The target is the toxin component of a toxin-antitoxin system from Clostridium, a small protein of the RelE family, whose best-known members cut messenger RNA on the ribosome. The site considered here combines helix surfaces with the strand that begins the chain and a few nearby loop residues. The binder is a nanobody, a single antibody domain that makes its contacts through three loops, CDR1 to CDR3. Every structure here is a computer model, and every verdict on binding is read from such models, not from an experiment.

Target sequence: MDIGYSDKKVQKICENKKEAIKKLGQDVALKMFQRLQWIAKAPNLDFFNTSYKFLRLHKLSGNYDGMYALDINKQYRLIFYPCNEEGEPDTESDFKSISIVTIQEVSKHYE

Starting nanobody sequence: DVQLVESGGGSVQAGGSLRLSCAASGKTDSISQMGWFRQAPGKEREGVAAGHRFLGVTYYADSVKGRFTVSLDNAENTVYLQMNSLKPEDTALYYCAASFMILTLSRMGRAADYWGQGTQVTVSS

The predicted pose of the binder on its target:
Amino acid sequence: MDIGYSDKKVQKICENKKEAIKKLGQDVALKMFQRLQWIAKAPNLDFFNTSYKFLRLHKLSGNYDGMYALDINKQYRLIFYPCNEEGEPDTESDFKSISIVTIQEVSKHYE
Amino acid sequence: DVQLVESGGGSVQAGGSLRLSCAASGKTDSISQMGWFRQAPGKEREGVAAGHRFLGVTYYADSVKGRFTVSLDNAENTVYLQMNSLKPEDTALYYCAASFMILTLSRMGRAADYWGQGTQVTVSS
């Protein structure tokens, strides 16, 4: 799948080992990179409802309306928008048609 | 901005090897992915190989799997393409590309942010 980022700060955390470890600690950082690698190799978002069910892909609400989360560990989540072929947020299409995600943040599960 | 400079092209007999290099300069901090594309005369440009600078995920066209290896040197902002067991069908102008996003090889051909000028590879039988 294609992976974009909402801003340069998020991208720096997701694509810089030293920055990720500084912001998240080593355990969370390494697990986050593994999730990003799985997303990059997956053909579409439905793989996380079938092959990667243990990551508990789920829709968020409130301030995160239209976003989804994957587990990193008990405390942290990878939060993202599913996107259409144009790279725009798309909360209506079937996950089998979603091949682009935009990473919004990496945060604790109660946030 | 970002500038991409390819080198290492040339002429070689079938079965030979070449190593392409592409150095990125300028505002390189945001580049997530670098890759190689090729265009033969009268054909559309096609994706060859790409690699993520940090995640280590690589993509290859089916026609080059097992023969070509993409690698990146992040300290030098350089992507390499090791081309082994070259065939006459590999003859093309080879372009370096860079993207701010992590893209599949197909989408990178449409959505790469920067392109090099290309380096010619000629494989004779």

Numbering simply counts along each chain, not by an antibody scheme. On the target's helices, the site includes Gln11, Glu15, Phe33, Leu36, Gln37, Ala40 and Lys41; on its strands, Asp2, Ile3, Gly4 and Ile100. Met1, Asn16, Glu85 and Ser99 lie in loops. In the starting model, the binder's CDR1 and CDR2 mostly face the helices, while CDR3 runs beside the first strand, where its Arg107 forms a salt bridge with target Asp2.

Each candidate below alters the parent sequence, meaning the best design so far. A candidate that is a better predicted binder becomes the new parent; otherwise the parent stays as it is.

What happens if two neighbors in CDR3 change together, Ile102→Leu and Leu103→Tyr? Ile102 packs against target Ile3 and pairs with it backbone to backbone, while Leu103 lies against target Asp2. The candidate is a better predicted binder, so both substitutions are kept. Leu102 keeps the backbone pairing but now packs on target Ala40, Tyr103 stays on Asp2, and the binder's His52 gains contact with target Glu15. Perhaps tyrosine, being partly polar, suits the charged Asp2 better than leucine does, but the pair cannot be separated.

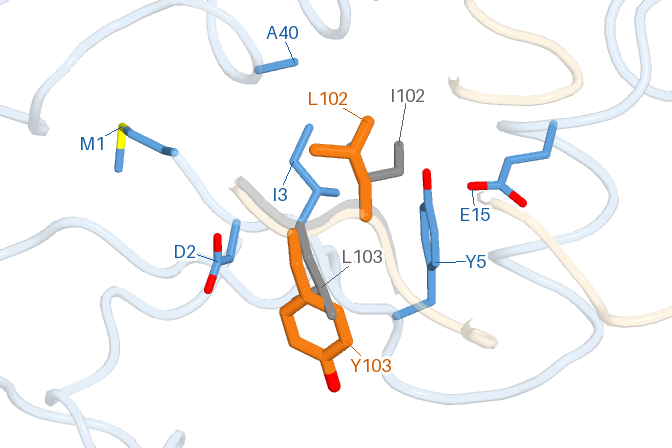
Ile102→Leu and Leu103→Tyr near target residues Asp2, Ile3 and Ala40, with the old side chains gray, the new ones orange and the target's residues blue. Only one of the repeated predictions is pictured each time, with dashes for its possible hydrogen bonds; the text follows the consensus of the predictions, so the two can differ.

Now take one substitution in CDR2, Phe54→Val, with one in CDR3, Phe100→Arg. Phe54 packs on target Glu15, Asn16, Lys17 and Phe33; Phe100 uses its backbone to hydrogen-bond with target Gln11. How does the combination fare? It is a better predicted binder again, and both changes carry forward. Val54 touches only Glu15 and Phe33, and Arg100 keeps the backbone bond. Fewer contacts thus accompany a better prediction, possibly because a compact side chain is easier to accommodate at 54, though Arg100 may deserve some or all of the credit.

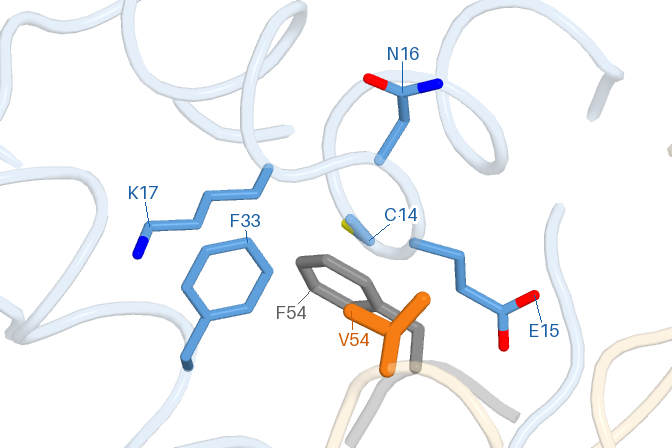
Phe54→Val beside target residues Glu15, Asn16, Lys17 and Phe33.

Met101, in CDR3, packs on target Gly4. Does Met101→Arg help or hurt? This single substitution gives a better predicted binder and joins the parent sequence. Arg101 still packs on Gly4, and its side chain also hydrogen-bonds to the backbone of target Ile3. Methionine's side chain is a poor hydrogen-bonding partner, so the added bond is a plausible reason.

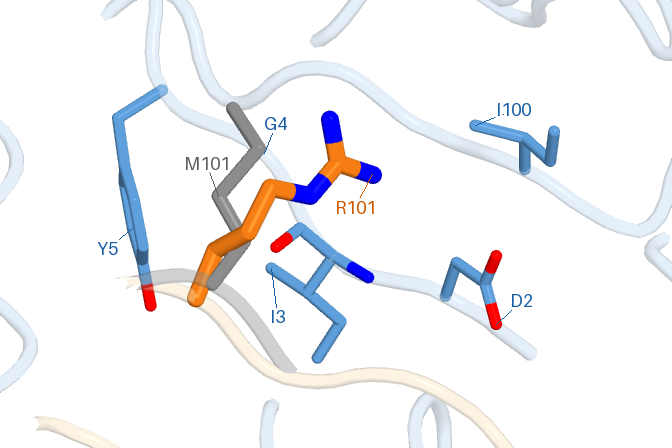
Met101→Arg near target residues Ile3 and Gly4.

Suppose position 101 goes back, Arg101→Met, while Gly109→Leu is made further along CDR3. Arg101 has the contacts just described; Gly109 has no steady contact with the target. The result is a much poorer predicted binder. Met101 keeps Gly4 but not the bond to Ile3, Leu102 stops packing on Ile3, and Arg107 gains a hydrogen bond to the backbone of target Glu85. Losing the polar contact at 101 probably contributes, but Leu109, which still touches nothing steadily, may also matter.

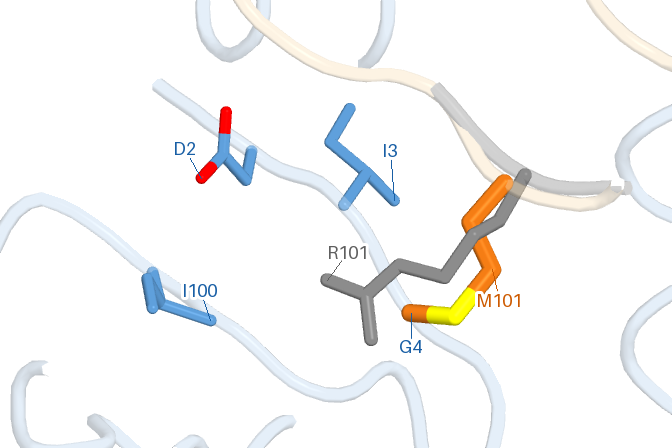
Arg101→Met near target residues Asp2, Ile3 and Gly4.

Can CDR2 take an aromatic ring again, through Val54→Tyr, if Thr104→Ile is made in CDR3 as well? Val54 packs on target Glu15 and Phe33. Thr104 packs on target Met1 and hydrogen-bonds to Asp2 through both its backbone and its side chain. This candidate is about as good a predicted binder as the parent sequence, which is retained. Tyr54 keeps Glu15 but leaves Phe33; Ile104 keeps Met1 and the backbone bond but, lacking a hydroxyl, not the side-chain bond. Arg107 gains a bond to the backbone of target Ser99, which may offset some of the loss.

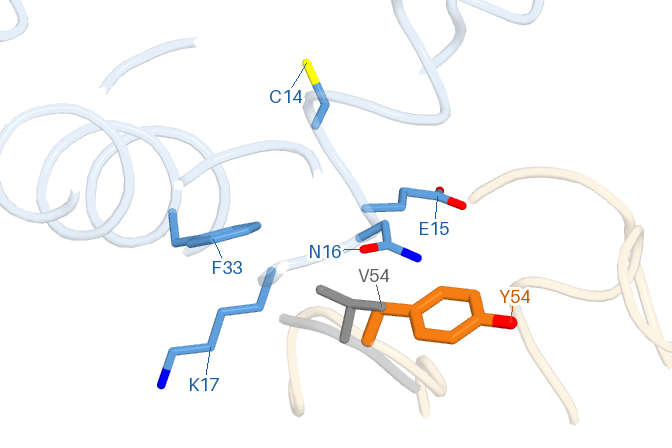
Val54→Tyr beside target residues Glu15 and Phe33.

Next, Ser32→Asn in CDR1 is paired with Leu102→Phe in CDR3. Ser32 hydrogen-bonds to target Gln11 and Glu15; Leu102 pairs with the Ile3 backbone and packs on Ile3 and Ala40. Are a longer polar group and a bulkier hydrophobic one tolerated? Together they make a much poorer predicted binder. The model places neither new residue reliably, so no contacts can be compared and neither substitution can be singled out.

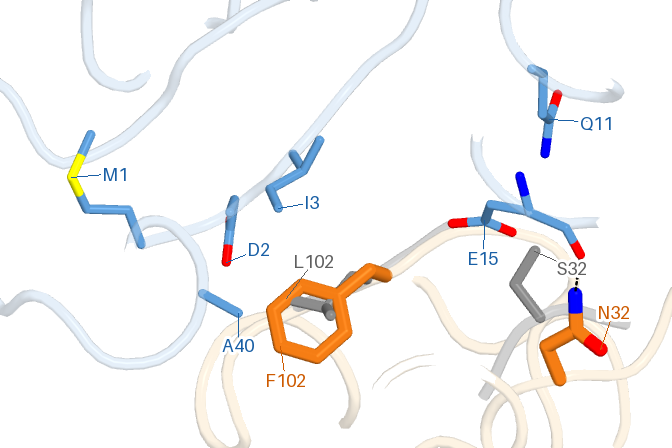
Ser32→Asn and Leu102→Phe near target residues Ile3, Gln11, Glu15 and Ala40.

What if both positions lose a hydroxyl, through Ser32→Ile and Thr104→Val? Ser32 bonds to target Gln11 and Glu15, and Thr104 to Asp2. The candidate is a much poorer predicted binder. Ile32 merely packs on Glu15, while Val104 keeps Met1 and its backbone bond to Asp2. His52 loses its contacts with Glu15, and Arg101 its bond to Ile3, though Arg107 gains one to the Ser99 backbone. A greasy side chain is a weak substitute for a hydroxyl beside a charged glutamate, which may explain part of the drop.

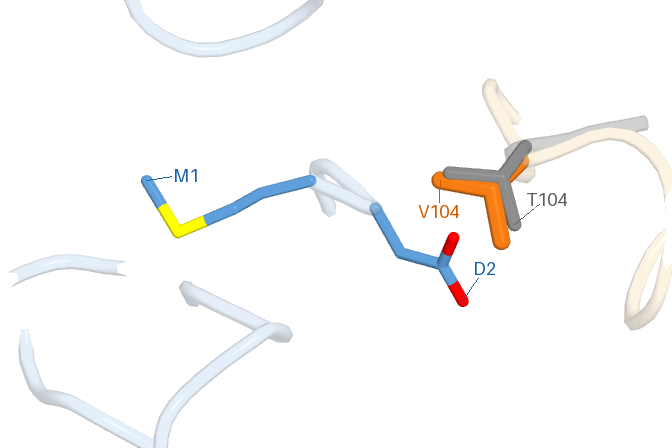
Thr104→Val beside target residues Met1 and Asp2.

Target Asp2 is negatively charged, so would a positive charge beside it serve better than a ring? The candidate combines Tyr103→Arg with Gly109→Leu; Tyr103 packs on Asp2, and Gly109 touches nothing steadily. It proves a poorer predicted binder. Arg103 does form a salt bridge with Asp2, but Thr104 loses its packing on Met1 and its side-chain bond to Asp2. Since Arg107 already pairs with Asp2, a second positive charge may add little, and Leu109 could share the blame.

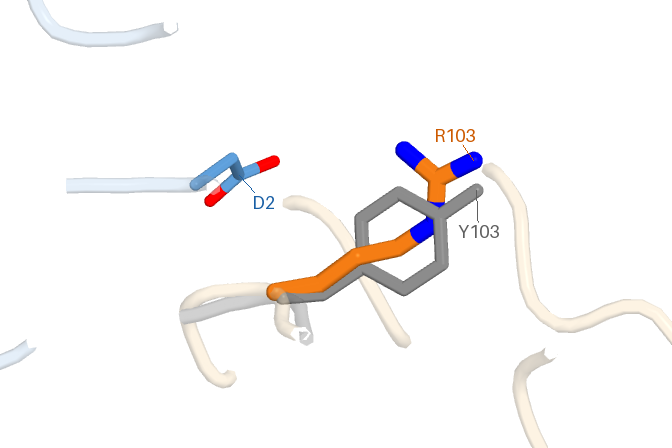
Tyr103→Arg beside target residue Asp2.

Would an aromatic ring do at 101, where Arg101 bonds to the Ile3 backbone and packs on Gly4? Arg101→Phe, tried alone, is a poorer predicted binder. Phe101 turns to target Tyr5 and Gln11, and Ser32 loses its bond to Gln11. Phenylalanine's side chain cannot replace the hydrogen bond to Ile3, a likely part of the cost.

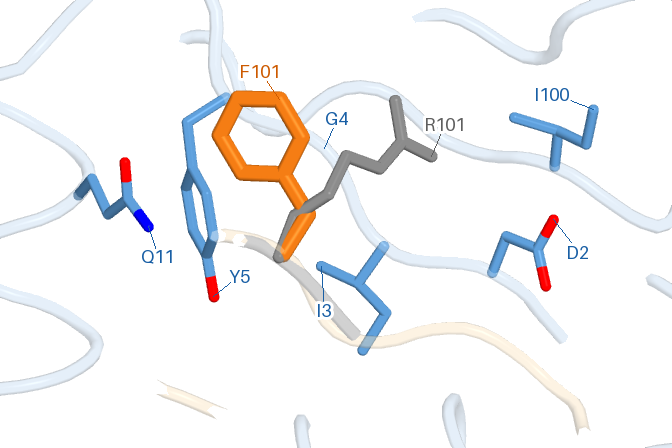
Arg101→Phe near target residues Ile3, Gly4, Tyr5 and Gln11.

Consider Val54→Phe by itself, with Val54 resting on Glu15 and Phe33. Does restoring the starting residue matter now that its surroundings have changed? Yes: this is a much poorer predicted binder. Phe54 keeps only Glu15, while Arg101 loses its bond to Ile3 and Leu102 its packing there. The larger ring may simply fit less well in this context.

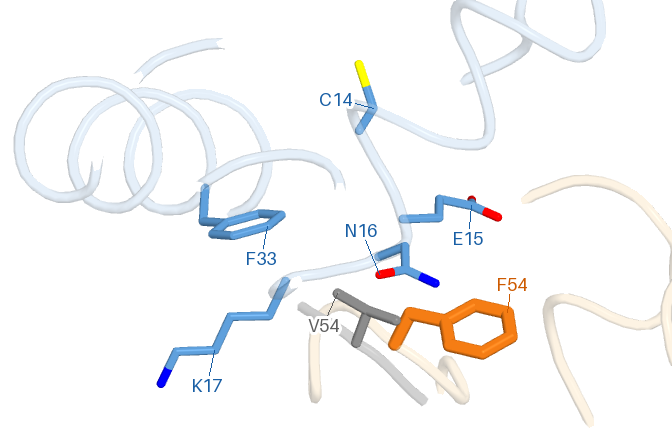
Val54→Phe beside target residues Glu15, Asn16, Lys17 and Phe33.

How much does the small side chain of Ser32 contribute through its bonds to Gln11 and Glu15? Ser32→Gly, made alone, removes it, and the outcome is a much poorer predicted binder. Gly32 has no steady contact, and both Arg101's bond to Ile3 and Leu102's packing on it disappear. With no side chain, glycine cannot make serine's hydrogen bonds, the simplest explanation.

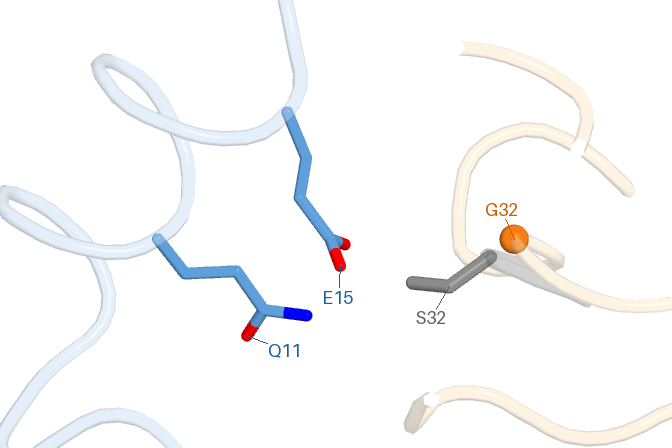
Ser32→Gly near target residues Gln11 and Glu15.

Leu102 touches Ile3 and Ala40 and pairs with the Ile3 backbone. Can proline stand there? Leu102→Pro yields a much poorer predicted binder. Its placement is too uncertain to list contacts, but proline's ring restricts the backbone, which may disturb the pairing.

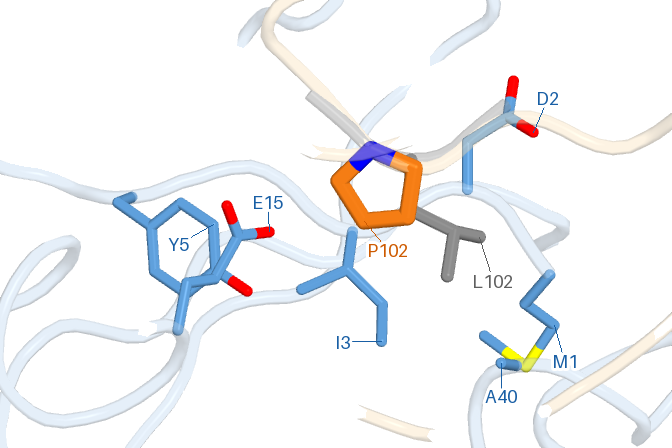
Leu102→Pro near target residues Ile3 and Ala40.

If Arg101 matters for its positive charge, might lysine do the same work? Arg101→Lys tests this alone, against arginine's bond to Ile3 and packing on Gly4. The substitution makes a much poorer predicted binder. Lys101 has only faint contact with Ile3 and Gly4, which suggests that positive charge alone is not enough.

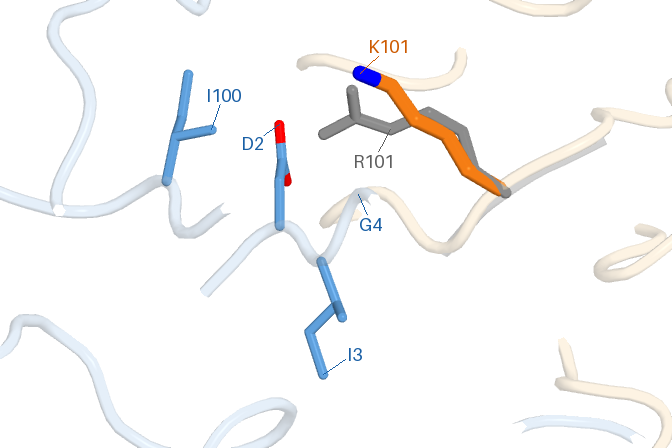
Arg101→Lys near target residues Ile3 and Gly4.

The next candidate joins His52→Arg in CDR2 to Tyr103→Ser in CDR3. His52 packs on and hydrogen-bonds to Glu15; Tyr103 packs on Asp2. Do a fuller charge and a smaller polar group suit these acids? As a pair they give a much poorer predicted binder. Neither new residue settles into a trustworthy position, so the contacts offer no explanation.

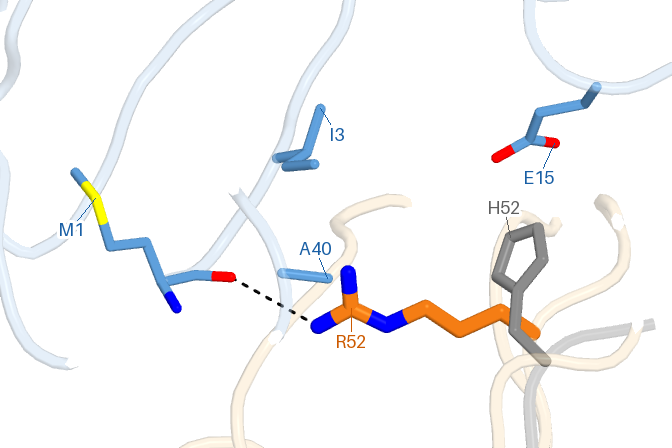
His52→Arg near target residues Glu15 and Ala40.

What of Leu55→Phe together with Thr104→Met? Leu55 packs on target Phe33, Leu36 and Gln37 and bonds to Gln37 through its backbone, while Thr104 holds Met1 and Asp2. Again the candidate is a much poorer predicted binder. The new side chains are not placed dependably; both are bulkier, but whether size is the problem remains open.

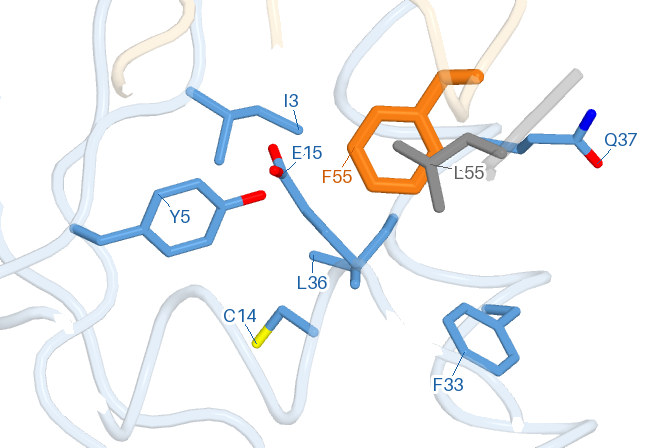
Leu55→Phe near target residues Phe33, Leu36 and Gln37.

Finally, how does Val54→Tyr behave without Thr104→Ile? Val54 still packs on Glu15 and Phe33. Alone, the substitution is a much poorer predicted binder. Tyr54 only grazes Glu15, Ser32 loses its bond to Gln11, and Arg101 its bond to Ile3. Tyrosine's size may be awkward here, yet the contacts do not fully explain why the earlier pair holds level.

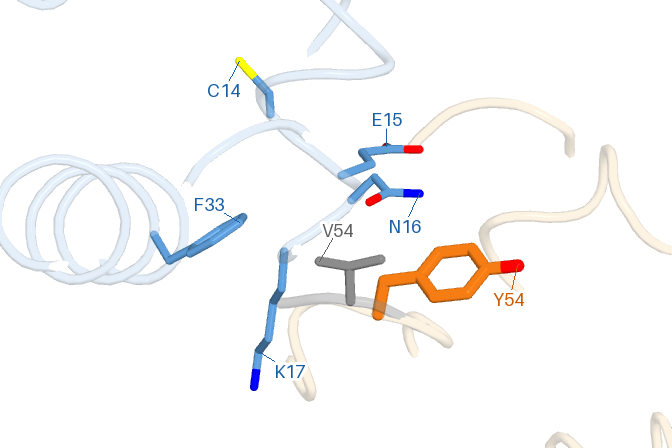
Val54→Tyr beside target residues Glu15 and Phe33.

The parent sequence at this point is the best design overall, and a much better predicted binder than the starting one. It carries Phe54→Val, Phe100→Arg, Met101→Arg, Ile102→Leu and Leu103→Tyr.

Final nanobody sequence: DVQLVESGGGSVQAGGSLRLSCAASGKTDSISQMGWFRQAPGKEREGVAAGHRVLGVTYYADSVKGRFTVSLDNAENTVYLQMNSLKPEDTALYYCAASRRLYTLSRMGRAADYWGQGTQVTVSS

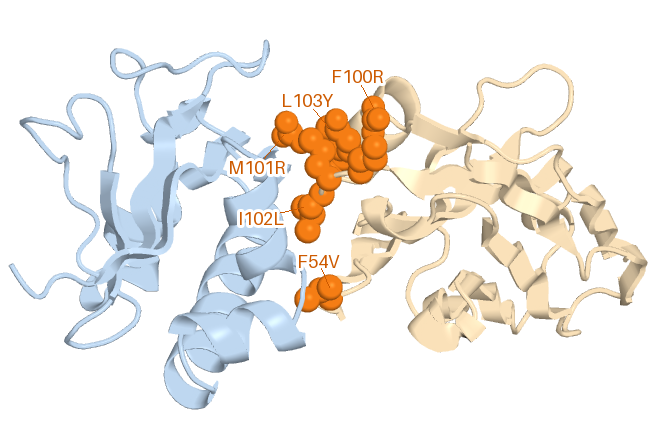
The whole final complex, with the target pale blue, the binder pale orange and the side chains that differ from the start shown as orange spheres.

What, then, does this target want from a binder? Against the helices, the predictions favor a small hydroxyl at 32 to reach Gln11 and Glu15, and compact, greasy side chains in CDR2: valine at 54 and leucine at 55, beside Phe33. Phenylalanine or tyrosine alone at 54 is costly, though tyrosine paired with Ile104 is not. His52 complements Glu15, while Val57, Thr58 and Tyr59 extend the contact to Ala40 and Lys41 but are never varied.

Along the first strand, arginine at 101 has the clearest support: it improves on methionine by itself, and lysine and phenylalanine each do worse in its place. Leucine at 102 suits Ile3 and Ala40, and proline is best avoided there. Tyrosine at 103 and threonine at 104 look suitable around Asp2, but their replacements are tested only in pairs, so that advice is softer. Arg107, also never varied, matches the acidic Asp2 and Glu85. In general, the predictions favor keeping polar groups that already have partners, and caution against adding bulk at 54 or assuming that an extra charge near an acid will help.